The binder covers a patch of oxidized purine nucleoside triphosphate hydrolase, from Sciaridae, where strands and loops present greasy side chains alongside charged ones. It is a 76-residue minibinder that meets this surface with helices 3 and 4 and nearby loops. All structures and binding effects here come from computation rather than measurement.

Target: MESKPKKLFTLVFVYDDHKRRLLLGLKKRGFGSGKYNGFGGKVEANESIKNAAIRELSEECGLNVRETAVELGDGCDDNGLTFSGINFFNFVDNPIVFEVHIFKVAYSNVKGIVTESDEMRPQWFGYDEIPYDQMWPDDRHWFPSLFKKDVTFTGCYVFESIETDILLEKDLREEKRL

Starting binder: EEELRREFERRLEELREAWNNGRDEERIQEILEEIRERFGDRPARLYEMFKDDLDIEDILLFFRAAFERWLERLRQ

Folding the sequences together gives this model.
């Protein structure tokens, strides 16, 4: 029995606990256009997943992870570039599983000016104003886990079609970091 | 239908070549139009959806899935 090939993607969320806000981007074109998301993209050949996350953040919104934040590790209070979970996306009409590695990083641990790119229009949202209705429908299910400092999560989601955003199945599991 | 499959795969190879040779967008669109006329418009929609997000080999996987669905409908 043949399993679908998996393609690796990254997704980075920049948060600012001081001002209680999250940076999202409106996808301007292509897959997911018109929806708000974190910043990310495909992991390239011979590129580590972490380096892909760093690269895509810079390309899509102009922010660069400070070198010290890359080296801080996965501690629950280090505020550096922190692996948060993995989402597996299946689409019924799709030959590929999207394996999306989710990271977060505190705004104090990035440098640069938030800048609009060809792919993304960045915008800050207060923690109580996250625009779930303008995001992929799975996001409201795993974002609570993303905001926790002491867990990682694994999500599995089945969408009806690559051309629609109708979510058919969802599964989310949390694990303690410790 | 092996003949239809061979014709489809030939078009995919032409597309791969146009992509890899400087991403000749005019040639790509010509090939996509030929595919649309013969096999339906789903491949062209998939190309526009993913051309900036995936590489050509991943896009071609979507094309093959669309072809298999098209072929199944043809058998009915």
């Amino acid at each position: 029995m043949e399993s679908k090939p998996k393609k690796l993607f990254t997704l980075v969320f920049v948060y600012d606990d001081h001002k209680r806000r999250l940076l999202l981007g409106l996808k301007k074109r292509g897959f997911g256009s018109g929806k708000y998301n974190g910043f990310g993209g495909k992991v390239e050949a011979n590129e580590s997943i972490k380096n892909a996350a760093i690269r895509e953040l810079s390309e899509e919104c102009g922010l660069n992870v400070r070198e010290t934040a890359v080296e801080l590790g996965d501690g629950c209070d280090d505020n550096g570039l922190t692996f948060s979970g993995i989402n597996f996306f299946n689409f019924v009409d799709n030959p590929i599983v999207f394996e999306v590695h989710i990271f977060k990083v505190a705004y104090s641990n990035v440098k640069g000016i938030v800048t609009e790119s060809d792919e993304m229009r960045p915008q800050w949202f207060g923690y109580d104003e996250i625009p779930y209705d303008q995001m992929w429908p799975d996001d409201r299910h795993w974002f609570p886990s993303l905001f926790k400092k002491d867990v990682t999560f694994t999500g599995c989601y089945v969408f009806e079609s690559i051309e629609t955003d109708i979510l058919l199945e969802k599964d989310l599991r949390e694990e303690k970091r410790l | 239908e092996e003949e239809l499959r061979r014709e489809f795969e030939r078009r995919l190879e032409e597309l791969r070549e146009a992509w890899n040779n400087g991403r000749d967008e005019e040639r790509i669109q010509e090939i996509l139009e030929e595919i649309r006329e013969r096999f339906g418009d789903r491949p062209a929609r998939l190309y526009e959806m993913f051309k900036d997000d995936l590489d050509i080999e991943d896009i071609l996987l979507f094309f093959r899935a669309a072809f298999e669905r098209w072929l199944e409908r043809l058998r009915q």

Mutations are always in the binder. Each trial is compared with the reference, the best design so far, which is initially the starting binder.

## Trial 1

Problem: What follows from Asp41Gly, in a loop, with Asp53Glu, in helix 3?

Solution: The binder is predicted to bind more tightly, and becomes the reference. Glu53 keeps the salt bridge to target Lys27 but loses a hydrogen bond to target Phe31's backbone. Position 41 makes no lasting contact either way. Binder Asp55 gains a salt bridge to target Lys7, which may help, but neither mutation can be credited alone.

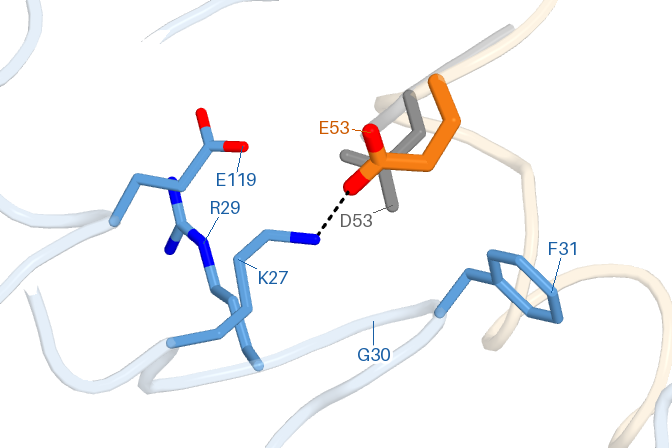
Asp53Glu near target Lys27, Phe31 and Glu119, with the old side chain gray, the new one orange and target residues blue. Dashes in these pictures mark polar contacts in a single prediction; the discussion ignores those that don't recur across predictions.

## Trial 2

Problem: How does Arg45Leu, in helix 3, fare with Asp55Asn, in the following loop?

Solution: The predicted loss is large. Leu45 still touches target Glu163 but cannot form arginine's salt bridge. Asn55 gives up bridges to target Lys7 and Lys42. Either missing charge could be responsible.

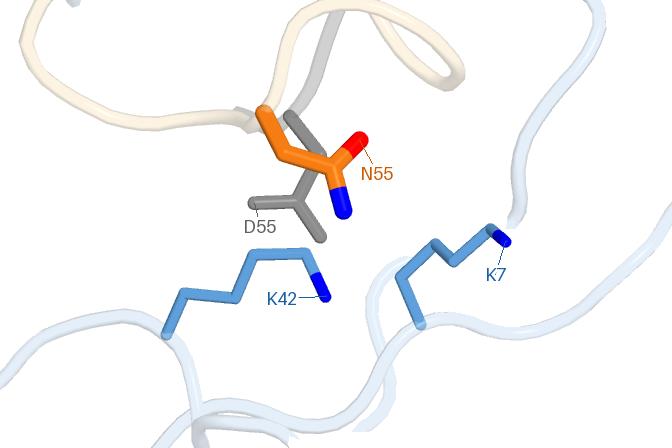
Asp55Asn beside target Lys7 and Lys42.

## Trial 3

Problem: What does Glu34Arg, a charge reversal in helix 2, do?

Solution: Predicted binding is essentially unchanged, and the reference stays. Neither side chain makes steady contact with the target, which probably explains the indifference.

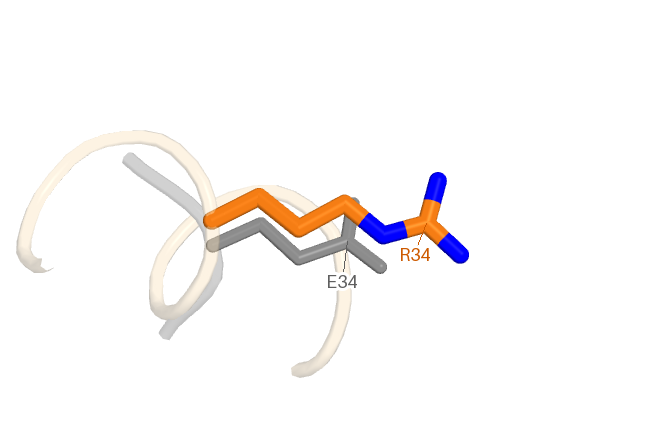
Glu34Arg, with no target residue close enough to draw.

## Trial 4

Problem: What happens when Glu53Ile accompanies Leu54Ser in the adjoining loop?

Solution: The modelled interface deteriorates sharply. Ile53 trades the salt bridge to target Lys27 for packing against target Phe9 and Phe31, while small, polar Ser54 loses leucine's contact with Phe9. The new packing apparently cannot cover these losses.

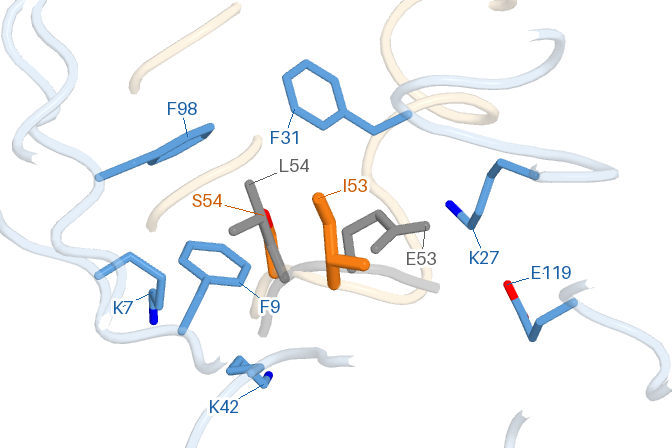
Glu53Ile and Leu54Ser among target Phe9, Lys27, Phe31 and Lys42.

## Trial 5

Problem: How does Leu61Met, in helix 4, affect the design?

Solution: It is predicted to bind more weakly. Leucine rests on target Pro95 and Ile96, whereas methionine keeps Ile96 but exchanges Pro95 for target Pro5. The flexible, unbranched chain may fit this loop less snugly.

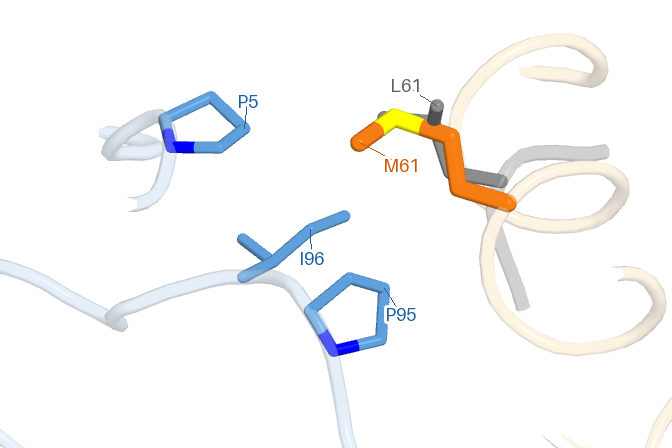
Leu61Met with target Pro5, Pro95 and Ile96.

## Trial 6

Problem: What comes of pairing Met49Gln with Glu53Asp, both in helix 3?

Solution: A large predicted loss results. Gln49 retains the backbone hydrogen bond to target Phe31 but loses methionine's packing on Phe31 and target Ile162. Asp53 still pairs with target Lys27. Lost hydrophobic contact is a plausible cause, though the shorter acid may contribute.

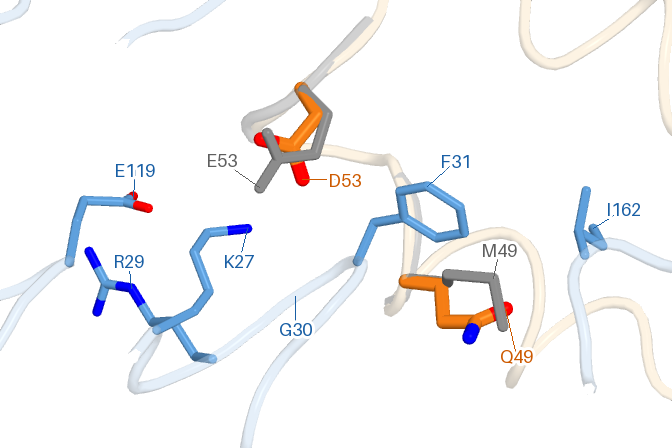
Met49Gln and Glu53Asp near target Lys27, Phe31 and Ile162.

## Trial 7

Problem: What is the effect of Leu61Ala?

Solution: The modelled interface deteriorates. Alanine touches target Pro95 but no longer reaches Ile96. Together with the methionine result, this suggests that position 61 does best covering both.

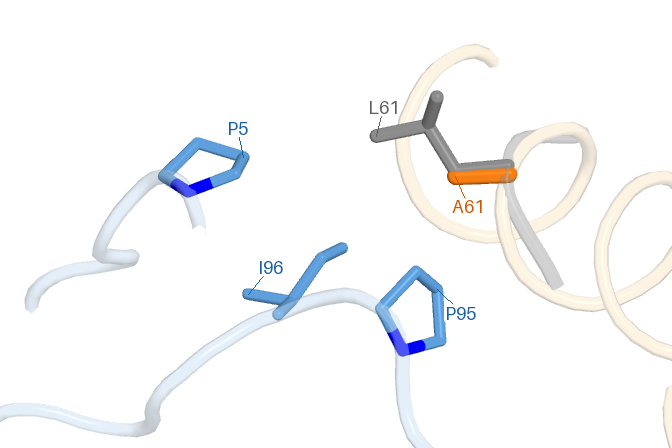
Leu61Ala with target Pro5, Pro95 and Ile96.

## Trial 8

Problem: How does Phe50Gln, in helix 3, fare alongside Glu53Asp?

Solution: The binder is predicted to bind far more weakly. Phe50 nestles against target Phe31, Phe98 and Ile162, while polar glutamine only grazes Phe31 and Ile162. That hydrophobic cluster probably needs a nonpolar partner, although Asp53, still paired with target Lys27, may share the blame.

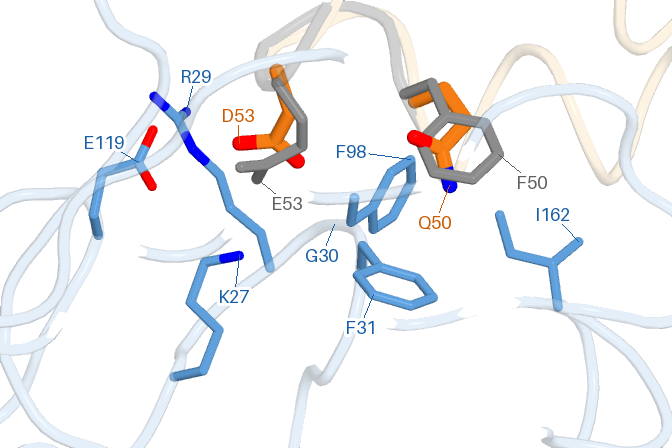
Phe50Gln and Glu53Asp near target Lys27, Phe31, Phe98 and Ile162.

## Trial 9

Problem: What does Asp55Thr do on its own?

Solution: It brings a large predicted loss. Aspartate bridges target Lys7 and Lys42, whereas neutral threonine merely brushes Lys42. Pairing with these lysines seems to outweigh any repulsion from nearby target Glu44.

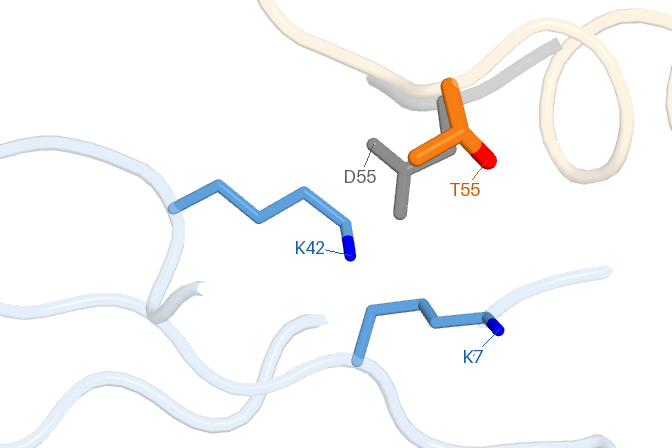
Asp55Thr beside target Lys7 and Lys42.

## Trial 10

Problem: What follows from Asp58Leu with Leu61Ile, both in helix 4?

Solution: The modelled interface deteriorates greatly. Leu58 still lies against target Lys7 and Ile96 but forfeits the salt bridge to Lys7. Ile61 keeps target Pro95 and exchanges Ile96 for Pro5. Both charge and shape may matter here.

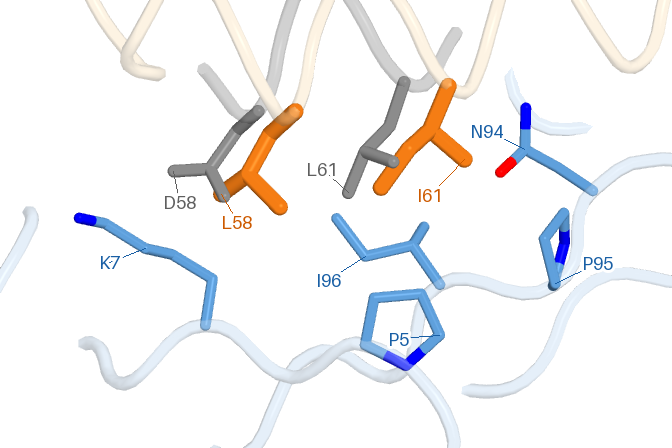
Asp58Leu and Leu61Ile near target Pro5, Lys7, Pro95 and Ile96.

## Trial 11

Problem: How does the design respond to Met49Tyr?

Solution: It is predicted to bind much more weakly. Tyrosine keeps methionine's contacts with target Phe31 and Ile162, adding packing on target Gly30 and a hydrogen bond to Ile162's backbone. These contacts do not explain the loss, though the rigid ring may be awkward to accommodate.

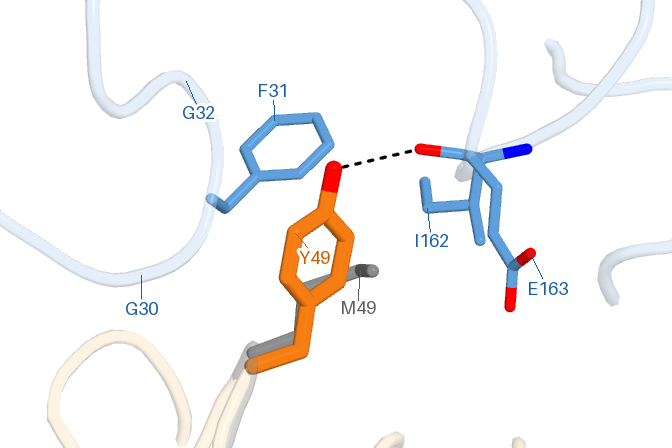
Met49Tyr among target Gly30, Phe31 and Ile162.

## Trial 12

Problem: What does the charge reversal Glu53Lys do?

Solution: The predicted loss is large. The salt bridge to target Lys27 disappears, and lysine instead pairs with target Glu60 and hydrogen-bonds to target Gly40's backbone. These new partners appear to be poor substitutes.

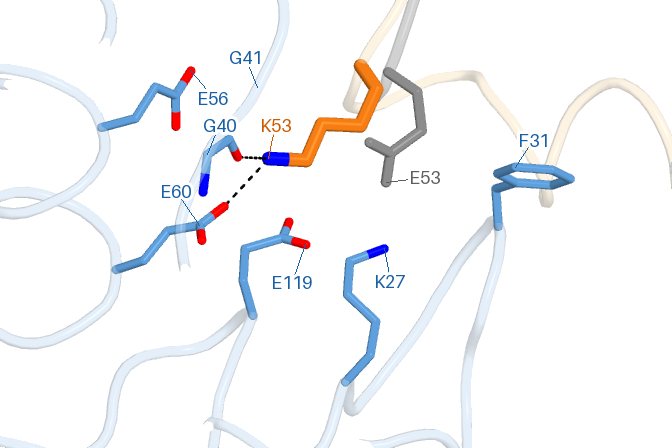
Glu53Lys near target Lys27, Gly40, Glu60 and Glu119.

## Trial 13

Problem: What happens when Glu34Arg joins Arg69Gln, in helix 4?

Solution: The modelled interface deteriorates. Gln69 touches target Asp93 but lacks arginine's hydrogen bond to that residue's backbone. Glu34Arg again makes no steady contact and was neutral alone, so Arg69Gln is the likelier cause.

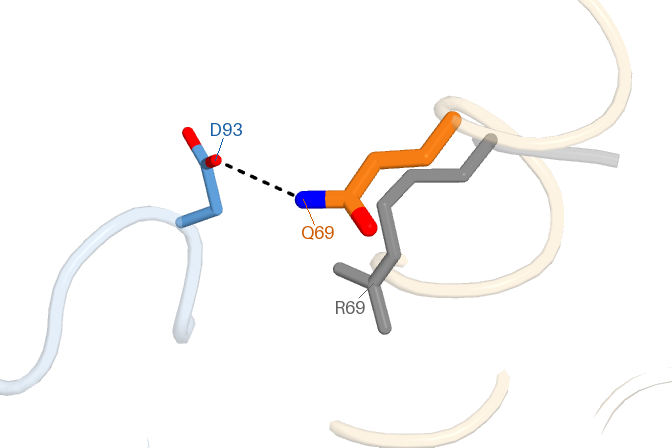
Arg69Gln beside target Asp93.

## Trial 14

Problem: How does Leu54Trp fare with Leu61Ala?

Solution: The pair produces a large predicted loss. Trp54 extends beyond target Phe9 to Lys7 and Phe98, while Ala61 loses steady contact altogether. Leu61Ala alone cost less, so the bulky ring probably adds harm, perhaps by displacing neighbours: binder Phe50 leaves Phe98, and binder Asp55 loses its bridge to Lys7.

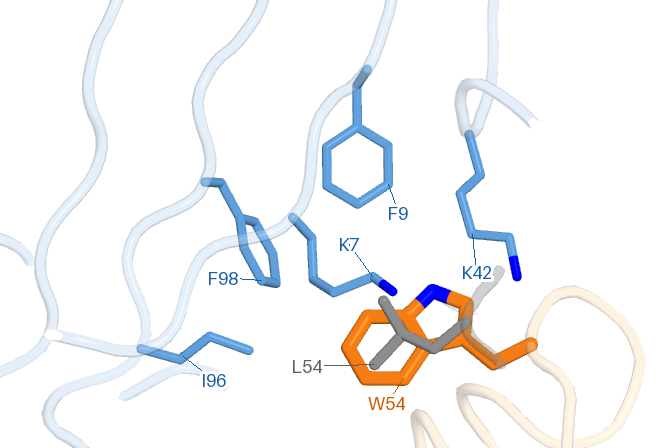
Leu54Trp among target Lys7, Phe9 and Phe98.

## Trial 15

Problem: What is the effect of Met49Lys?

Solution: The binder is predicted to bind more weakly. Lysine preserves the backbone hydrogen bond and packing with target Phe31 but loses target Ile162. Its long carbon chain may partly mimic methionine, while its charged tip suits this greasy spot less well.

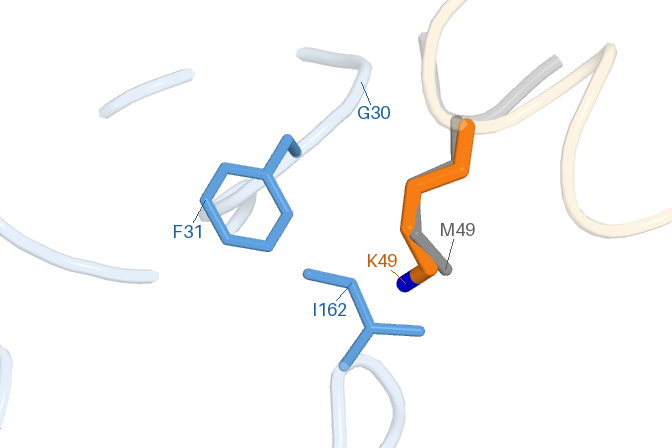
Met49Lys near target Gly30, Phe31 and Ile162.

## Trial 16

Problem: What comes of Glu53Tyr?

Solution: The modelled interface deteriorates sharply. Tyrosine packs against target Lys27, Gly30 and Glu119, and hydrogen-bonds to Lys27, Glu119 and target Arg29's backbone. Yet the salt bridge to Lys27 is gone, as with isoleucine and lysine, suggesting that negative charge matters more than extra contacts.

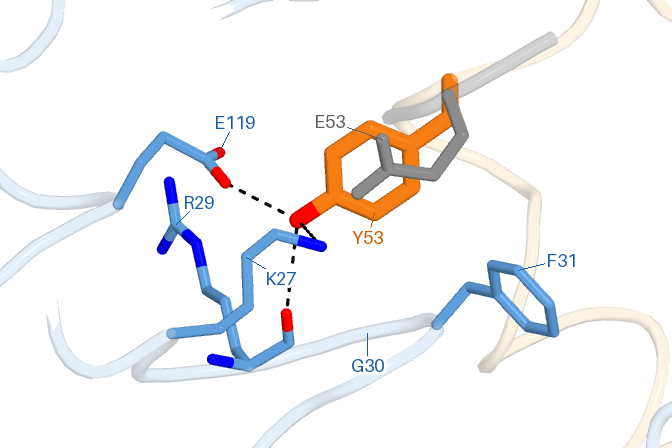
Glu53Tyr among target Lys27, Arg29, Gly30 and Glu119.

## Trial 17

Problem: What follows from Asp55Gly with Phe62His, in helix 4?

Solution: There is a large predicted loss. Previously, Asp55 bridged target Lys7 and Lys42, and Phe62 lay against target Asn94, Pro95, Ile96 and Ile162. The mutant cannot be placed reliably, so its contacts are unknown. Losing the acid could suffice, as Asp55Thr suggests, leaving histidine's role uncertain.

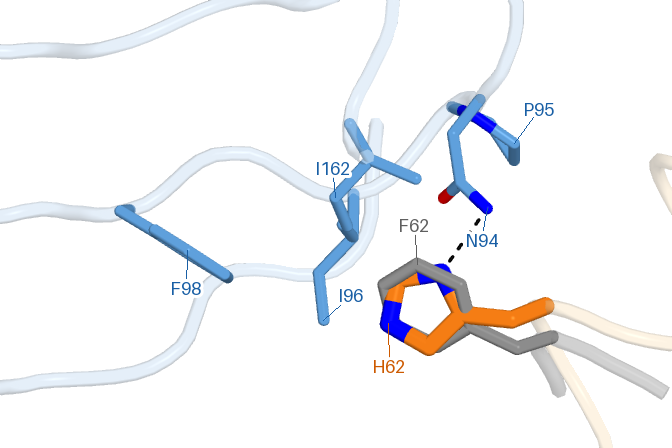
Phe62His near target Asn94, Pro95, Ile96 and Ile162.

## Trial 18

Problem: How does Phe62Ile affect the design?

Solution: It brings a predicted gain and becomes the reference. Of phenylalanine's partners, isoleucine keeps only target Ile162. Elsewhere, binder Leu46, Glu53 and Leu54 gain packing on target Glu163, Phe31 and Phe98, respectively, while some other contacts lapse. The smaller side chain may let the binder settle differently, but the contacts alone do not explain the gain.

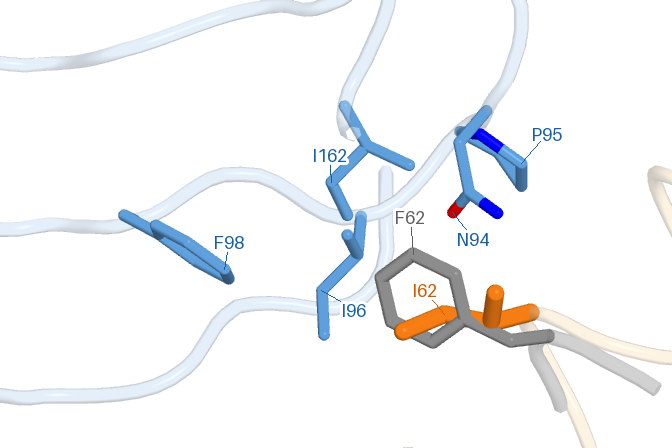
Phe62Ile near target Pro95, Ile96, Phe98 and Ile162.

## What this target wants

The best design carries Asp41Gly, Asp53Glu and Phe62Ile. It is predicted to bind far more tightly than the starting binder, with a confidently modelled interface.

Final binder: EEELRREFERRLEELREAWNNGRDEERIQEILEEIRERFGGRPARLYEMFKDELDIEDILLIFRAAFERWLERLRQ

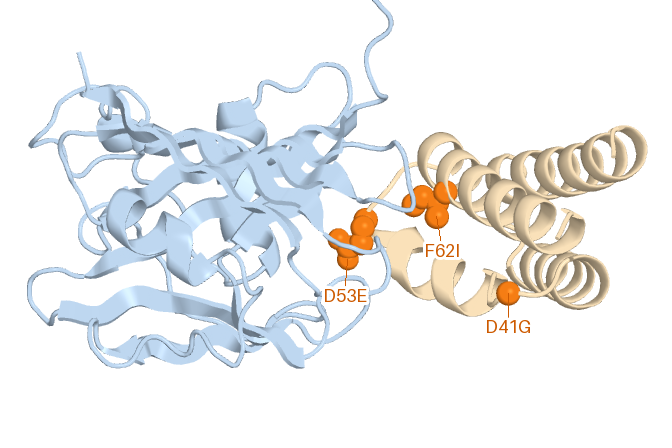
The final complex, with the target pale blue, the binder pale orange and side chains that differ from the start as orange spheres.

The predictions favor acids facing the target's lysines: binder Glu53 for Lys27, and binder Asp55 for Lys7 and Lys42. Binder Asp58, facing target Lys7, and Arg45, facing target Glu163, also seem worth keeping, though each was changed only in a pair. Arginine is preferred to glutamine at binder position 69, beside target Asp93.

They also favor well-fitted hydrophobic side chains on the binder: Met49 against target Phe31, Leu61 against target Pro95 and Ile96, and Ile62 against target Ile162. Paired mutations lend weaker support to binder Phe50, on target Phe31 and Ile162, and binder Leu54, on target Phe9 and Phe98.

The predictions argue against removing the binder's paired charges, putting polar side chains at positions 49 or 50, shrinking Leu61, or adding large rings at 49, 53 or 54 just to make more contacts.